# Designing a minibinder against a META domain-containing protein

The target was a META domain-containing protein from Sphingomonadales, possibly a single domain of a longer chain.

Target sequence: MRRAPPTLAVLLAPLLAVACTTPTPPVAGPSPGGPPLLGTEWRLVEFESSKDAIGTVRPGPDEVWTLRLDPDGSAAMGLFCNRGFGSWTSPDSRSARGSLEIKATGSSMAACPVGTITRLPADFAHIRSFVIADGRLHLNLMMDGGNYVWAPTH

The site comprised the target's strand residues R83, F85 and K103 to S108, loop residues C81, M109, A110 and A111, and helical A125. All structures and effects described here were computed from predicted models of the interface, and none was measured.

The starting minibinder, 70 residues long: MKTLKEATKYAIKVGKEKGLSDVYVYAYILDDEPEYDVTTDESDLPPLGENVYLKDGIIVDAWVINVDNN

Predicted starting complex, target first:
């Protein structure tokens, strides 16, 4: 006797749950100086050393370094002929500047040609802040270590 | 393991338990599906670009996982 006799139960279930939400994609607000930090694929333009004797270092013609920070907290990297992945945190990720930390968790292991940019894989962990200005992303290293300048690849 | 994400988490756990800075993840094809596993010794991996038959299949990709960054 555990069964109820329920032949007519279906009544009402009405619920139309779903009003379609209006599809108002947010129009990007004014971007002071460039594309947003998140979702943009950034391509490295140069490293600007704080040491005058080193100055500015640029990738060679076939040497491509990229970075994309995604809203889910993941980071994707192009590391010359390798691909890397990791994560990021920033309380300022929707602003044009602020603090930023990146963890480069792992990478593929192809033997790449020697490039002019030699420290970036290790330097991701040394990034502390970002500025987006004049169409470029600037990633600044701790302890006056210099900065990496990036442009959108589009 | 069925995904690189799962294997990466396991690699970090193993690296921390063993006090290692780097641990390696590799993928192999078993029954037309990718599977992932971990080794603490880089010499267990084939040279890049070579297919090596293991008991569990052909290794098709490998990654170094930086335990100290996590």
């Amino acid at each position: 006797m555990r069964r109820a006799p329920p032949t007519l139960a279906v009544l009402l279930a009405p619920l139309l749950a779903v009003a379609c939400t209006t599809p108002t994609p947010p129009v990007a607000g004014p971007s002071p100086g460039g594309p947003p930090l998140l979702g943009t694929e950034w391509r490295l333009v140069e490293f600007e050393s704080s040491k005058d004797a080193i100055g500015t270092v640029r990738p060679g013609p076939d040497e491509v370094w990229t970075l994309r920070l995604d809203p889910d907290g993941s980071a994707a990297m192009g590391l010359f002929c390798n691909r890397g992945f990791g994560s990021w945190t920033s309380p300022d990720s929707r602003s044009a500047r602020g603090s930023l930390e990146i963890k480069a968790t792992g990478s593929s292991m192809a033997a790449c040609p020697v490039g002019t940019i030699t420290r970036l894989p290790a330097d991701f962990a040394h990034i502390r802040s970002f500025v987006i200005a004049d169409g470029r992303l600037h990633l600044n290293l701790m302890m006056d270590g210099g900065n990496y300048v990036w442009a959108p690849t589009h | 393991m069925k995904t690189l994400k799962e294997a990466t988490k396991y690699a970090i756990k193993v690296g921390k338990e063993k006090g290692l800075s780097d641990v390696y993840v590799y993928a192999y094809i078993l029954d037309d599906e990718p599977e992932y596993d971990v080794t603490t010794d880089e010499s267990d991996l084939p040279p890049l670009g070579e297919n090596v038959y293991l008991k569990d299949g052909i290794i098709v990709d490998a990654w170094v996982i930086n335990v100290d960054n996590n």

The binder's fifth strand paired with the target, V64 and N66 making backbone hydrogen bonds to target S107 and T105. Its first helix rested on target F85, while binder Y24, E42, L45, L48 and V64 surrounded target M109. Each mutant was made from the best design so far and compared with it.

## Mutant 1

With A62S and I65K, the binder was predicted to bind far worse. Both fifth-strand residues had made only glancing contacts, A62 with target S107 to M109 and I65 with target F85, T105 and G106. The mutant could not be placed reliably, so a cost for bringing charged lysine near the phenyl ring is only an inference. The starting design was kept.

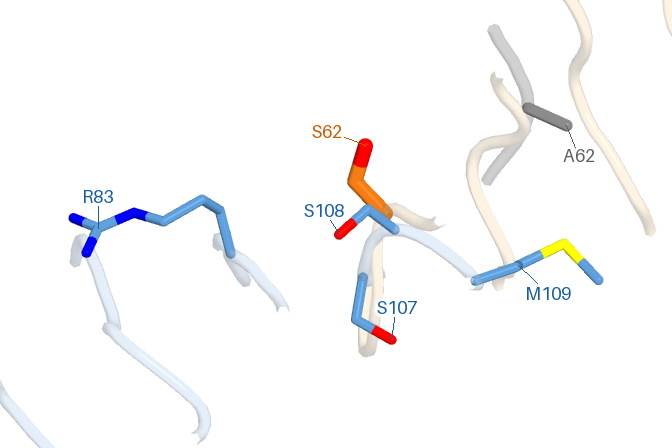
A62S, overlaid on the earlier pose near target R83, S107, S108 and M109, with the old side chain gray, the new one orange and target residues blue. Each close-up shows one of several predicted models, with close polar atoms joined by dashes; the description keeps to bonds found in a majority of the models.

## Mutant 2

I12T, Y24I and L45M were predicted to destabilize the complex. Helical I12 had brushed target T105, and strand residues Y24 and L45 had packed against target M109. No dependable pose emerged. Exchanging a broad ring for isoleucine and leucine for flexible methionine may have loosened the fit around target M109.

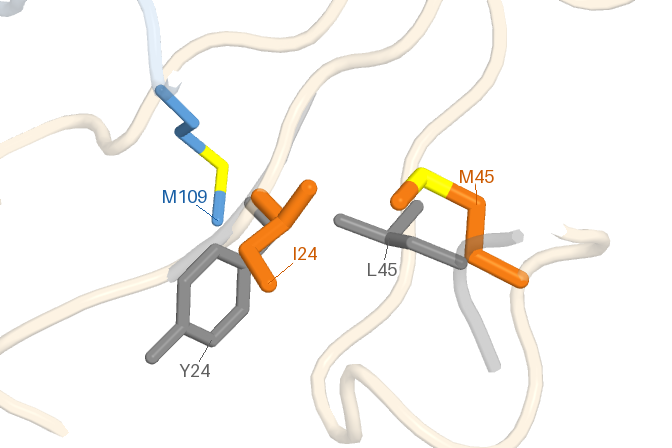
Y24I and L45M beside target M109.

## Mutant 3

Predicted binding was much worse with Y24E, I65V and N70M, and the new contacts were uncertain. Glutamate put a charge where a ring had met target M109, valine shortened the side chain near target F85, and methionine removed the amide from a residue hydrogen-bonded to target T105. Any of these could have contributed.

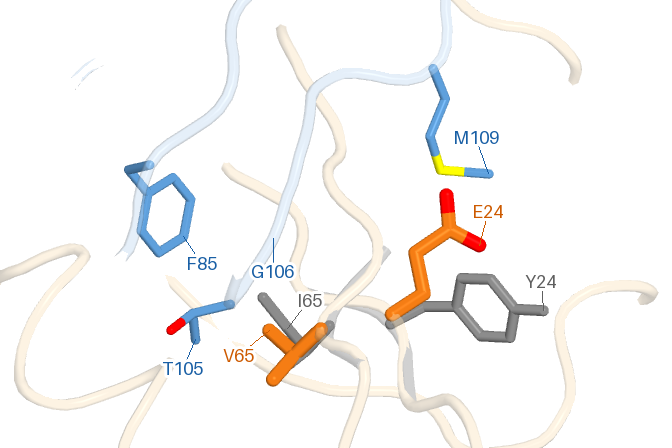
I65V and Y24E on the earlier pose, with target F85, T105, G106 and M109.

## Mutant 4

V64E with N70M was predicted to destabilize the complex severely. V64 had both paired with target S107 and packed against target M109, while N70 had bonded to target T105. The mutant had no reliable placement. Glutamate favors strands less than valine and is costly to bury, but its effect could not be separated from that of N70M.

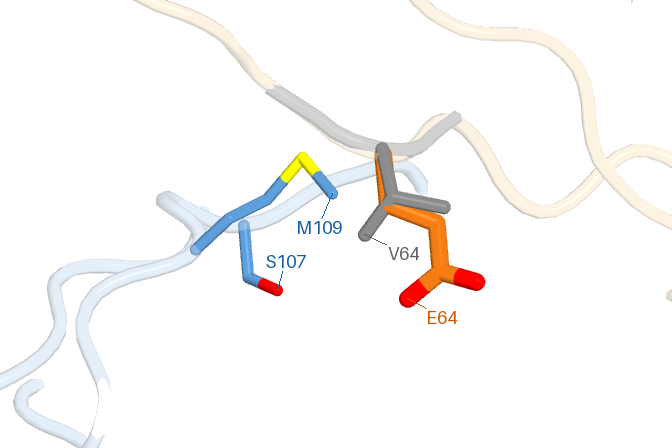
V64E beside target S107 and M109.

## Mutant 5

The mutant carrying E42I, V64N and I65N was predicted to bind far worse. E42 and V64 had touched target M109, and I65 had grazed target F85, but their replacements could not be located with confidence. Consecutive asparagines, polar and poor at forming strands, plausibly weakened the binder's pairing strand.

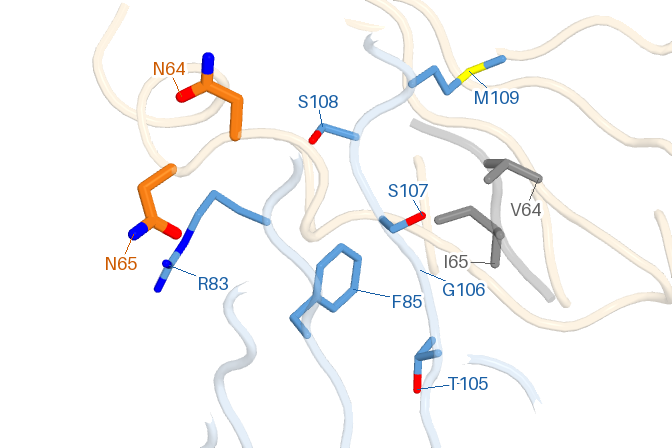
V64N and I65N on the earlier pose, with target R83, F85 and T105 to M109.

## Mutant 6

K9E, E42I and L48I left predicted binding about the same. Helical position 9 had no steady target contact with either charge. I48 still reached target M109 but no longer A110, and binder positions 42 and 45 lost their packing on that methionine. Some rearrangement there was apparently tolerable, but the substitutions were not kept.

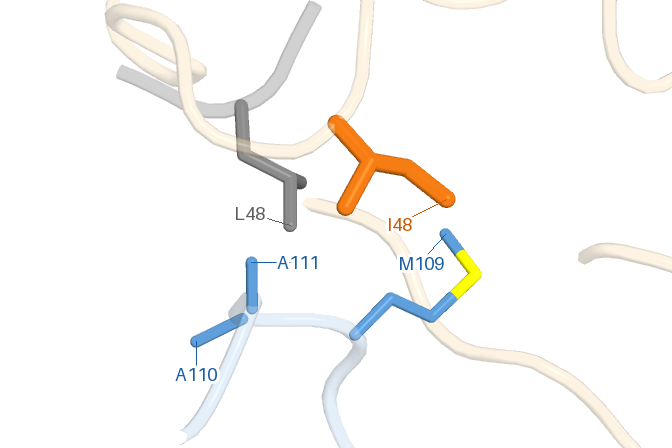
L48I beside target M109, A110 and A111.

## Mutant 7

A large destabilization was predicted for L45V and I65V. L45 had packed against target M109, and I65 had lain lightly against target F85, T105 and G106. No trustworthy pose remained. Both substitutions preserved hydrophobicity while removing a carbon, suggesting that reach or shape mattered at one or both positions.

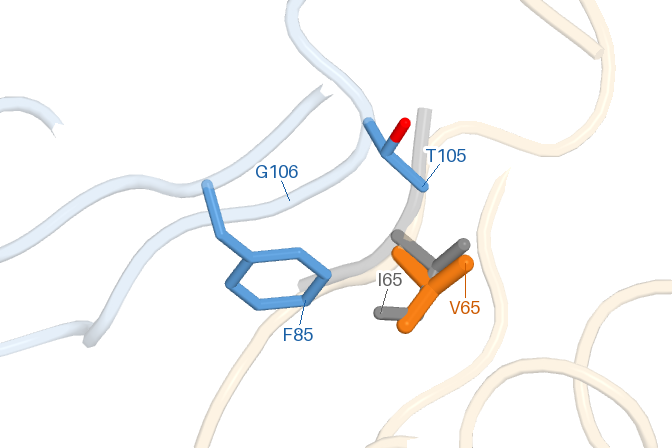
I65V beside target F85, T105 and G106.

## Mutant 8

Y24F, L48Y and I65K gave a binder predicted to bind much worse. Y24 lost its hydroxyl beside target M109, L48 became bulkier beside target M109 and A110, and I65 became charged near target F85. The resulting geometry was uncertain. Mutant 1 also contained I65K, which cast suspicion on the lysine without isolating it.

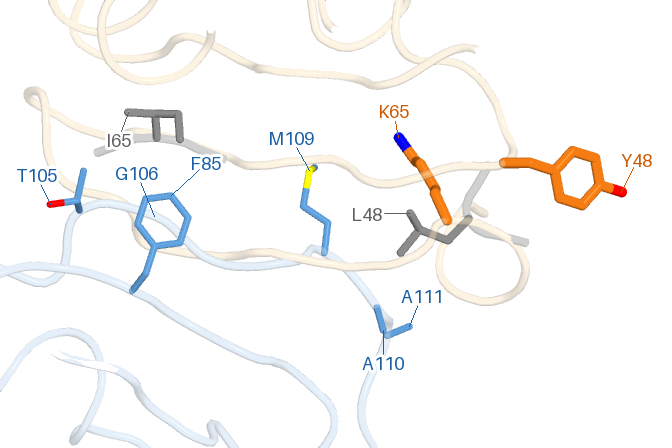
L48Y and I65K on the earlier pose, with target F85, T105, G106 and M109 to A111.

## Mutant 9

The predicted stability of the complex was essentially unchanged by D22H and D37R. These positions, on the first and second strands, had no persistent target contact before or after, which probably explained their tolerance of altered charge. Binder L48 shifted from target A110 to A111, and binder E42 eased off target M109. The starting design remained the best design so far.

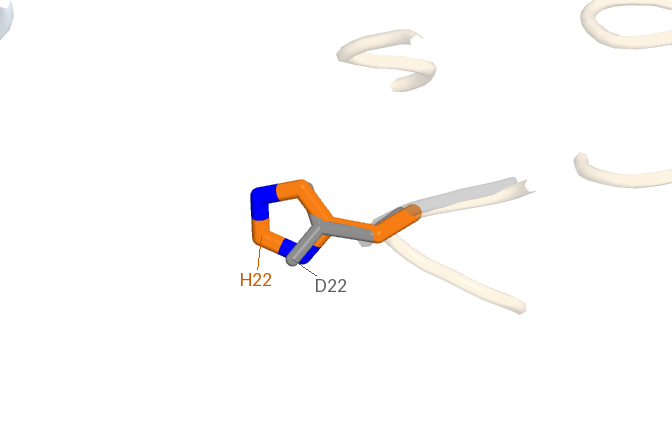
D22H, with no target residue near enough to draw.

## Mutant 10

L4Y, E42F and L45Y were predicted to destabilize the complex greatly. L4 had rested on target F85, and E42 and L45 on target M109. The model found no convincing arrangement for the mutant. Aromatic rings often pack well against phenylalanine and methionine, but these may have needed more room than was available.

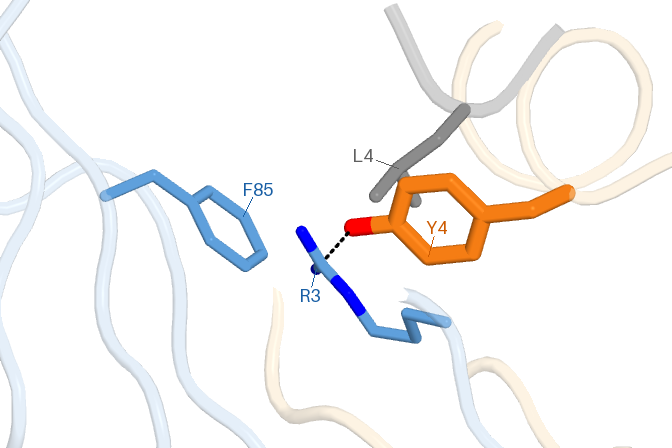
L4Y with target R3 and F85.

## Mutant 11

With I59P and W63F, the binder was predicted to bind better. On the fifth strand, F63 kept tryptophan's contacts with target S107 and S108 and added target F85. Binder I65 now packed on that ring too, although binder L48 lost target A110.

The smaller aromatic may have let the strand settle closer. Loop position 59 had no steady target contact either way, but proline could have helped by stiffening the backbone, so neither substitution earned sole credit. Both were carried forward in the new best design so far.

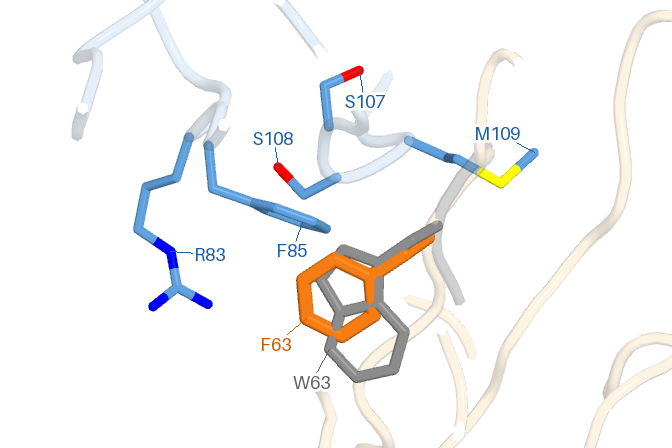
W63F among target R83, F85, S107, S108 and M109.

## Mutant 12

L4F and E33D worsened predicted binding. F4 packed against target F85 as leucine had, and loop position 33 had no lasting target contact in either form. The contacts did not explain the decline.

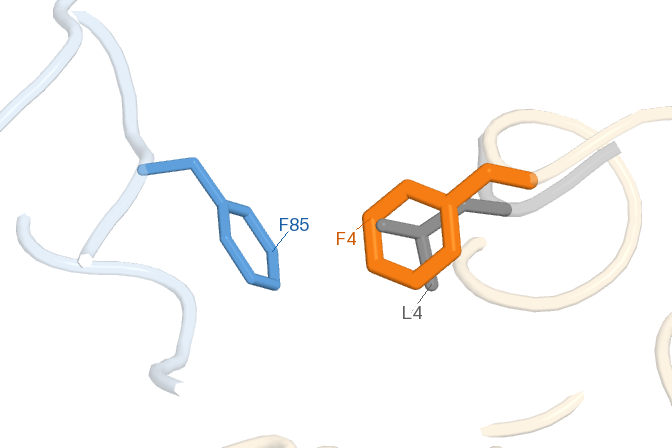
L4F beside target F85.

## Mutant 13

The complex was predicted to be far less stable with I12H, N51L and A62W. The original residues had only skimmed the target: I12 at T105, N51 at A110 and A111, and A62 at S107 to M109. The mutant's placement was unreliable. Light contact need not mean spare room, and tryptophan may have obstructed the strand pairing.

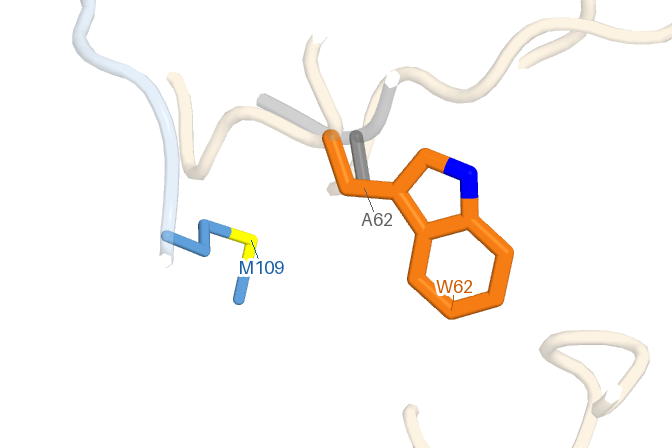
A62W on the earlier pose, beside target M109.

## Mutant 14

The binder with I12L, E42F and N70F was predicted to bind worse. L12 packed more fully on target T105, while F42, like the glutamate before it, only grazed target M109. F70 preserved the packing on target T105 but lost the hydrogen bond. The added hydrophobic surface perhaps could not compensate for that polar interaction.

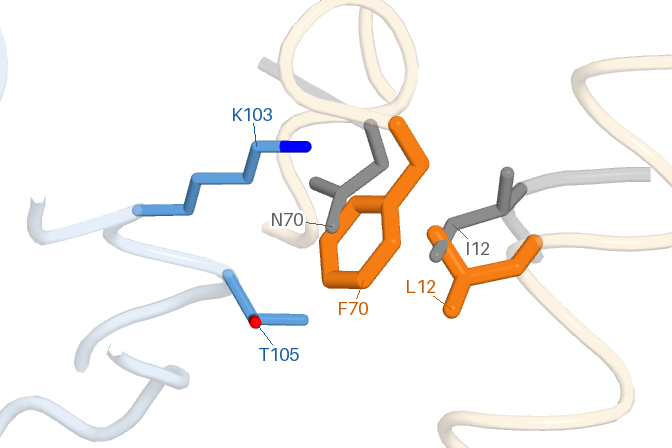
N70F and I12L with target K103 and T105.

## Mutant 15

L4F and N69S were predicted to destabilize the complex. F4 still met target F85, and loop residue S69 retained the hydrogen bond to the backbone of target A104, so the contacts offered no explanation. L4F was shared with mutant 12, hinting that leucine fitted better, though it was never tested alone.

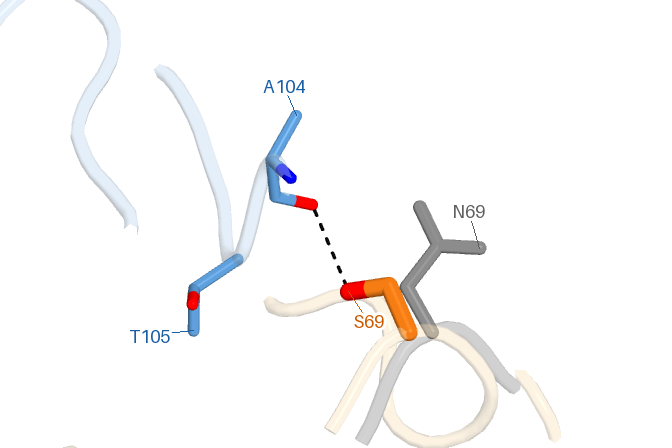
N69S beside target A104 and T105.

## Mutant 16

Much worse binding was predicted for L45W, F63S and N69V, and no credible pose was found. Serine removed the ring that had covered target F85, S107 and S108, tryptophan added bulk beside target M109, and valine replaced a residue hydrogen-bonded to target A104. Lost packing, crowding and a lost bond were all plausible causes.

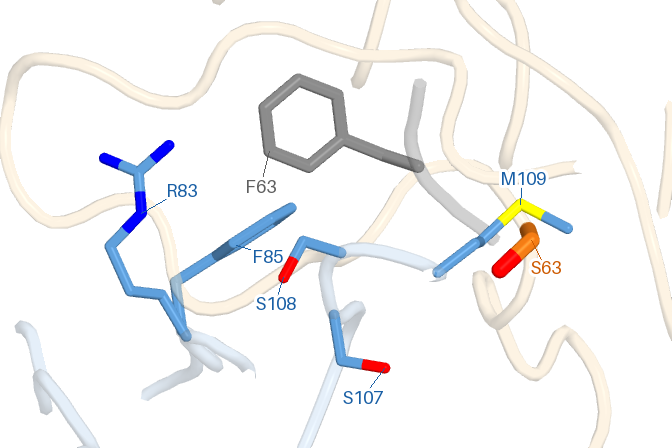
F63S on the earlier pose, with target R83, F85, S107, S108 and M109.

## Mutant 17

P46I, P47V and L48K were predicted to stabilize the complex greatly. None of these third-strand positions had held a steady target contact in the best design so far. Now V47 packed against target M109, although I46 and K48 had no regular partners on the target. Binder G49 gained a backbone hydrogen bond to target A111 and binder F63 reached target R83, while binder N69 lost its bond to target A104.

Proline restricts the backbone and lacks an amide hydrogen, so replacing the pair with strand-favoring residues may have let this segment align with the target loop. Their individual contributions were not resolved, and all three substitutions were carried forward.

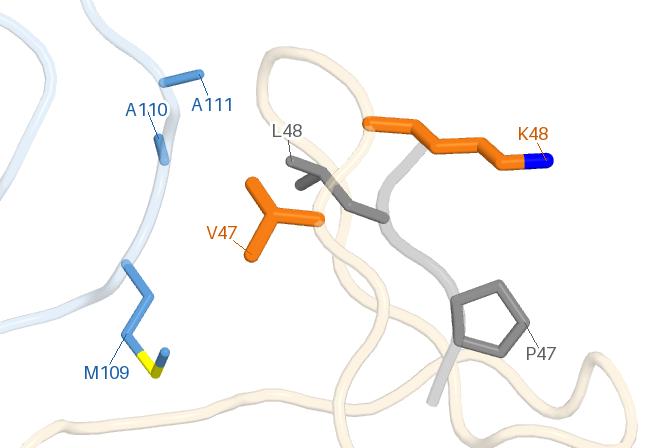
P47V and L48K near target M109, A110 and A111, with the earlier binder overlaid on the mutant's pose.

## Mutant 18

With L4H and V64S, the binder was predicted to bind worse. H4 still touched target F85, S64 kept both the backbone bond to target S107 and the contact with target M109, and binder N69 regained its bond to target A104. The loss probably lay in contact quality, since more polar side chains now faced hydrophobic partners.

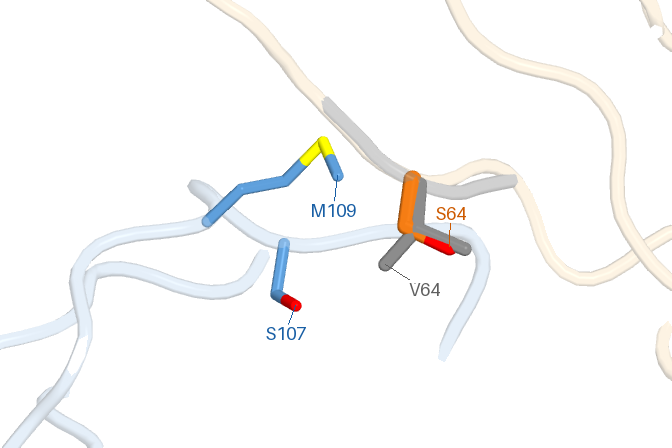
V64S beside target S107 and M109.

## Mutant 19

L45F and A62R were predicted to destabilize the complex substantially. F45 lost leucine's contact with target M109, while R62 packed against that methionine where alanine had only brushed it. Binder G49 lost its bond to target A111 and binder F63 left target R83, although binder N69 bonded to target A104 again. The larger side chains may have pushed the binder out of its close fit.

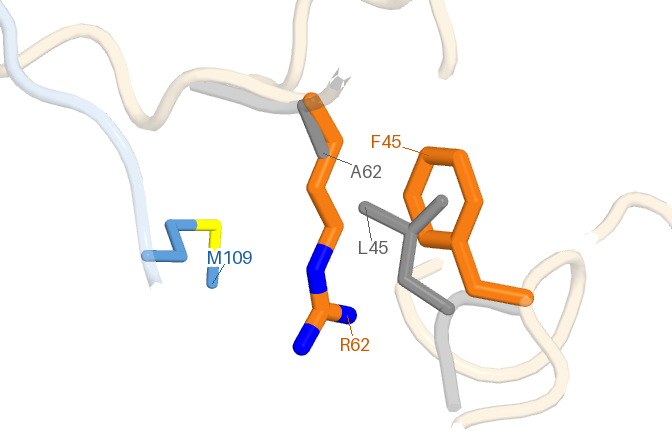
A62R and L45F beside target M109.

## The final design and what the target favored

Mutant 17 was the best overall, carrying P46I, P47V, L48K, I59P and W63F. It was predicted to bind far better than the starting design, with a confidently modelled interface.

Final sequence: MKTLKEATKYAIKVGKEKGLSDVYVYAYILDDEPEYDVTTDESDLIVKGENVYLKDGIPVDAFVINVDNN

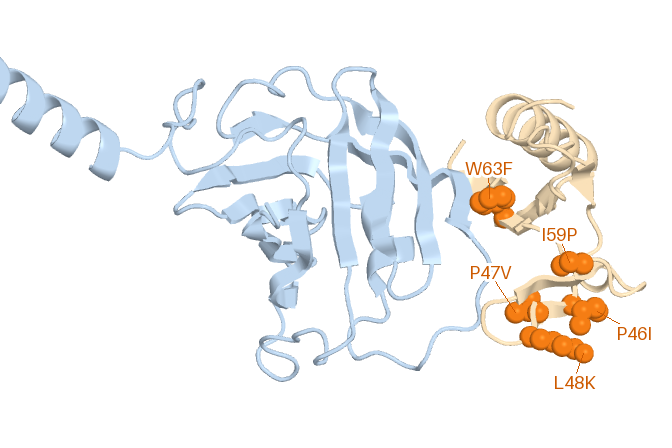
The final complex, with the target pale blue, the binder pale orange and side chains that differ from the start as orange spheres.

The predictions favored a binder that followed the target's backbone, with binder N66, V64 and G49 hydrogen-bonded to target T105, S107 and A111, respectively. Around target M109 they favored aromatic Y24 and the moderately sized aliphatic L45, V47 and V64, with strand-forming residues in place of prolines at binder positions 46 and 47. Leucine at binder position 4 suited target F85, phenylalanine at 63 suited target R83, S107 and S108, and a hydrogen-bonding asparagine at 70 suited target T105. Binder E50 added packing against target A110.

The predictions disfavored mutants with polar residues at binder positions 63 to 65, bulky ones at 62, other side chains at 45, or rings at 4. Every mutant combined substitutions, so these preferences were inferred from patterns. Together they pointed to extended backbone pairing, with hydrophobic side chains sized to enclose target M109 without crowding it.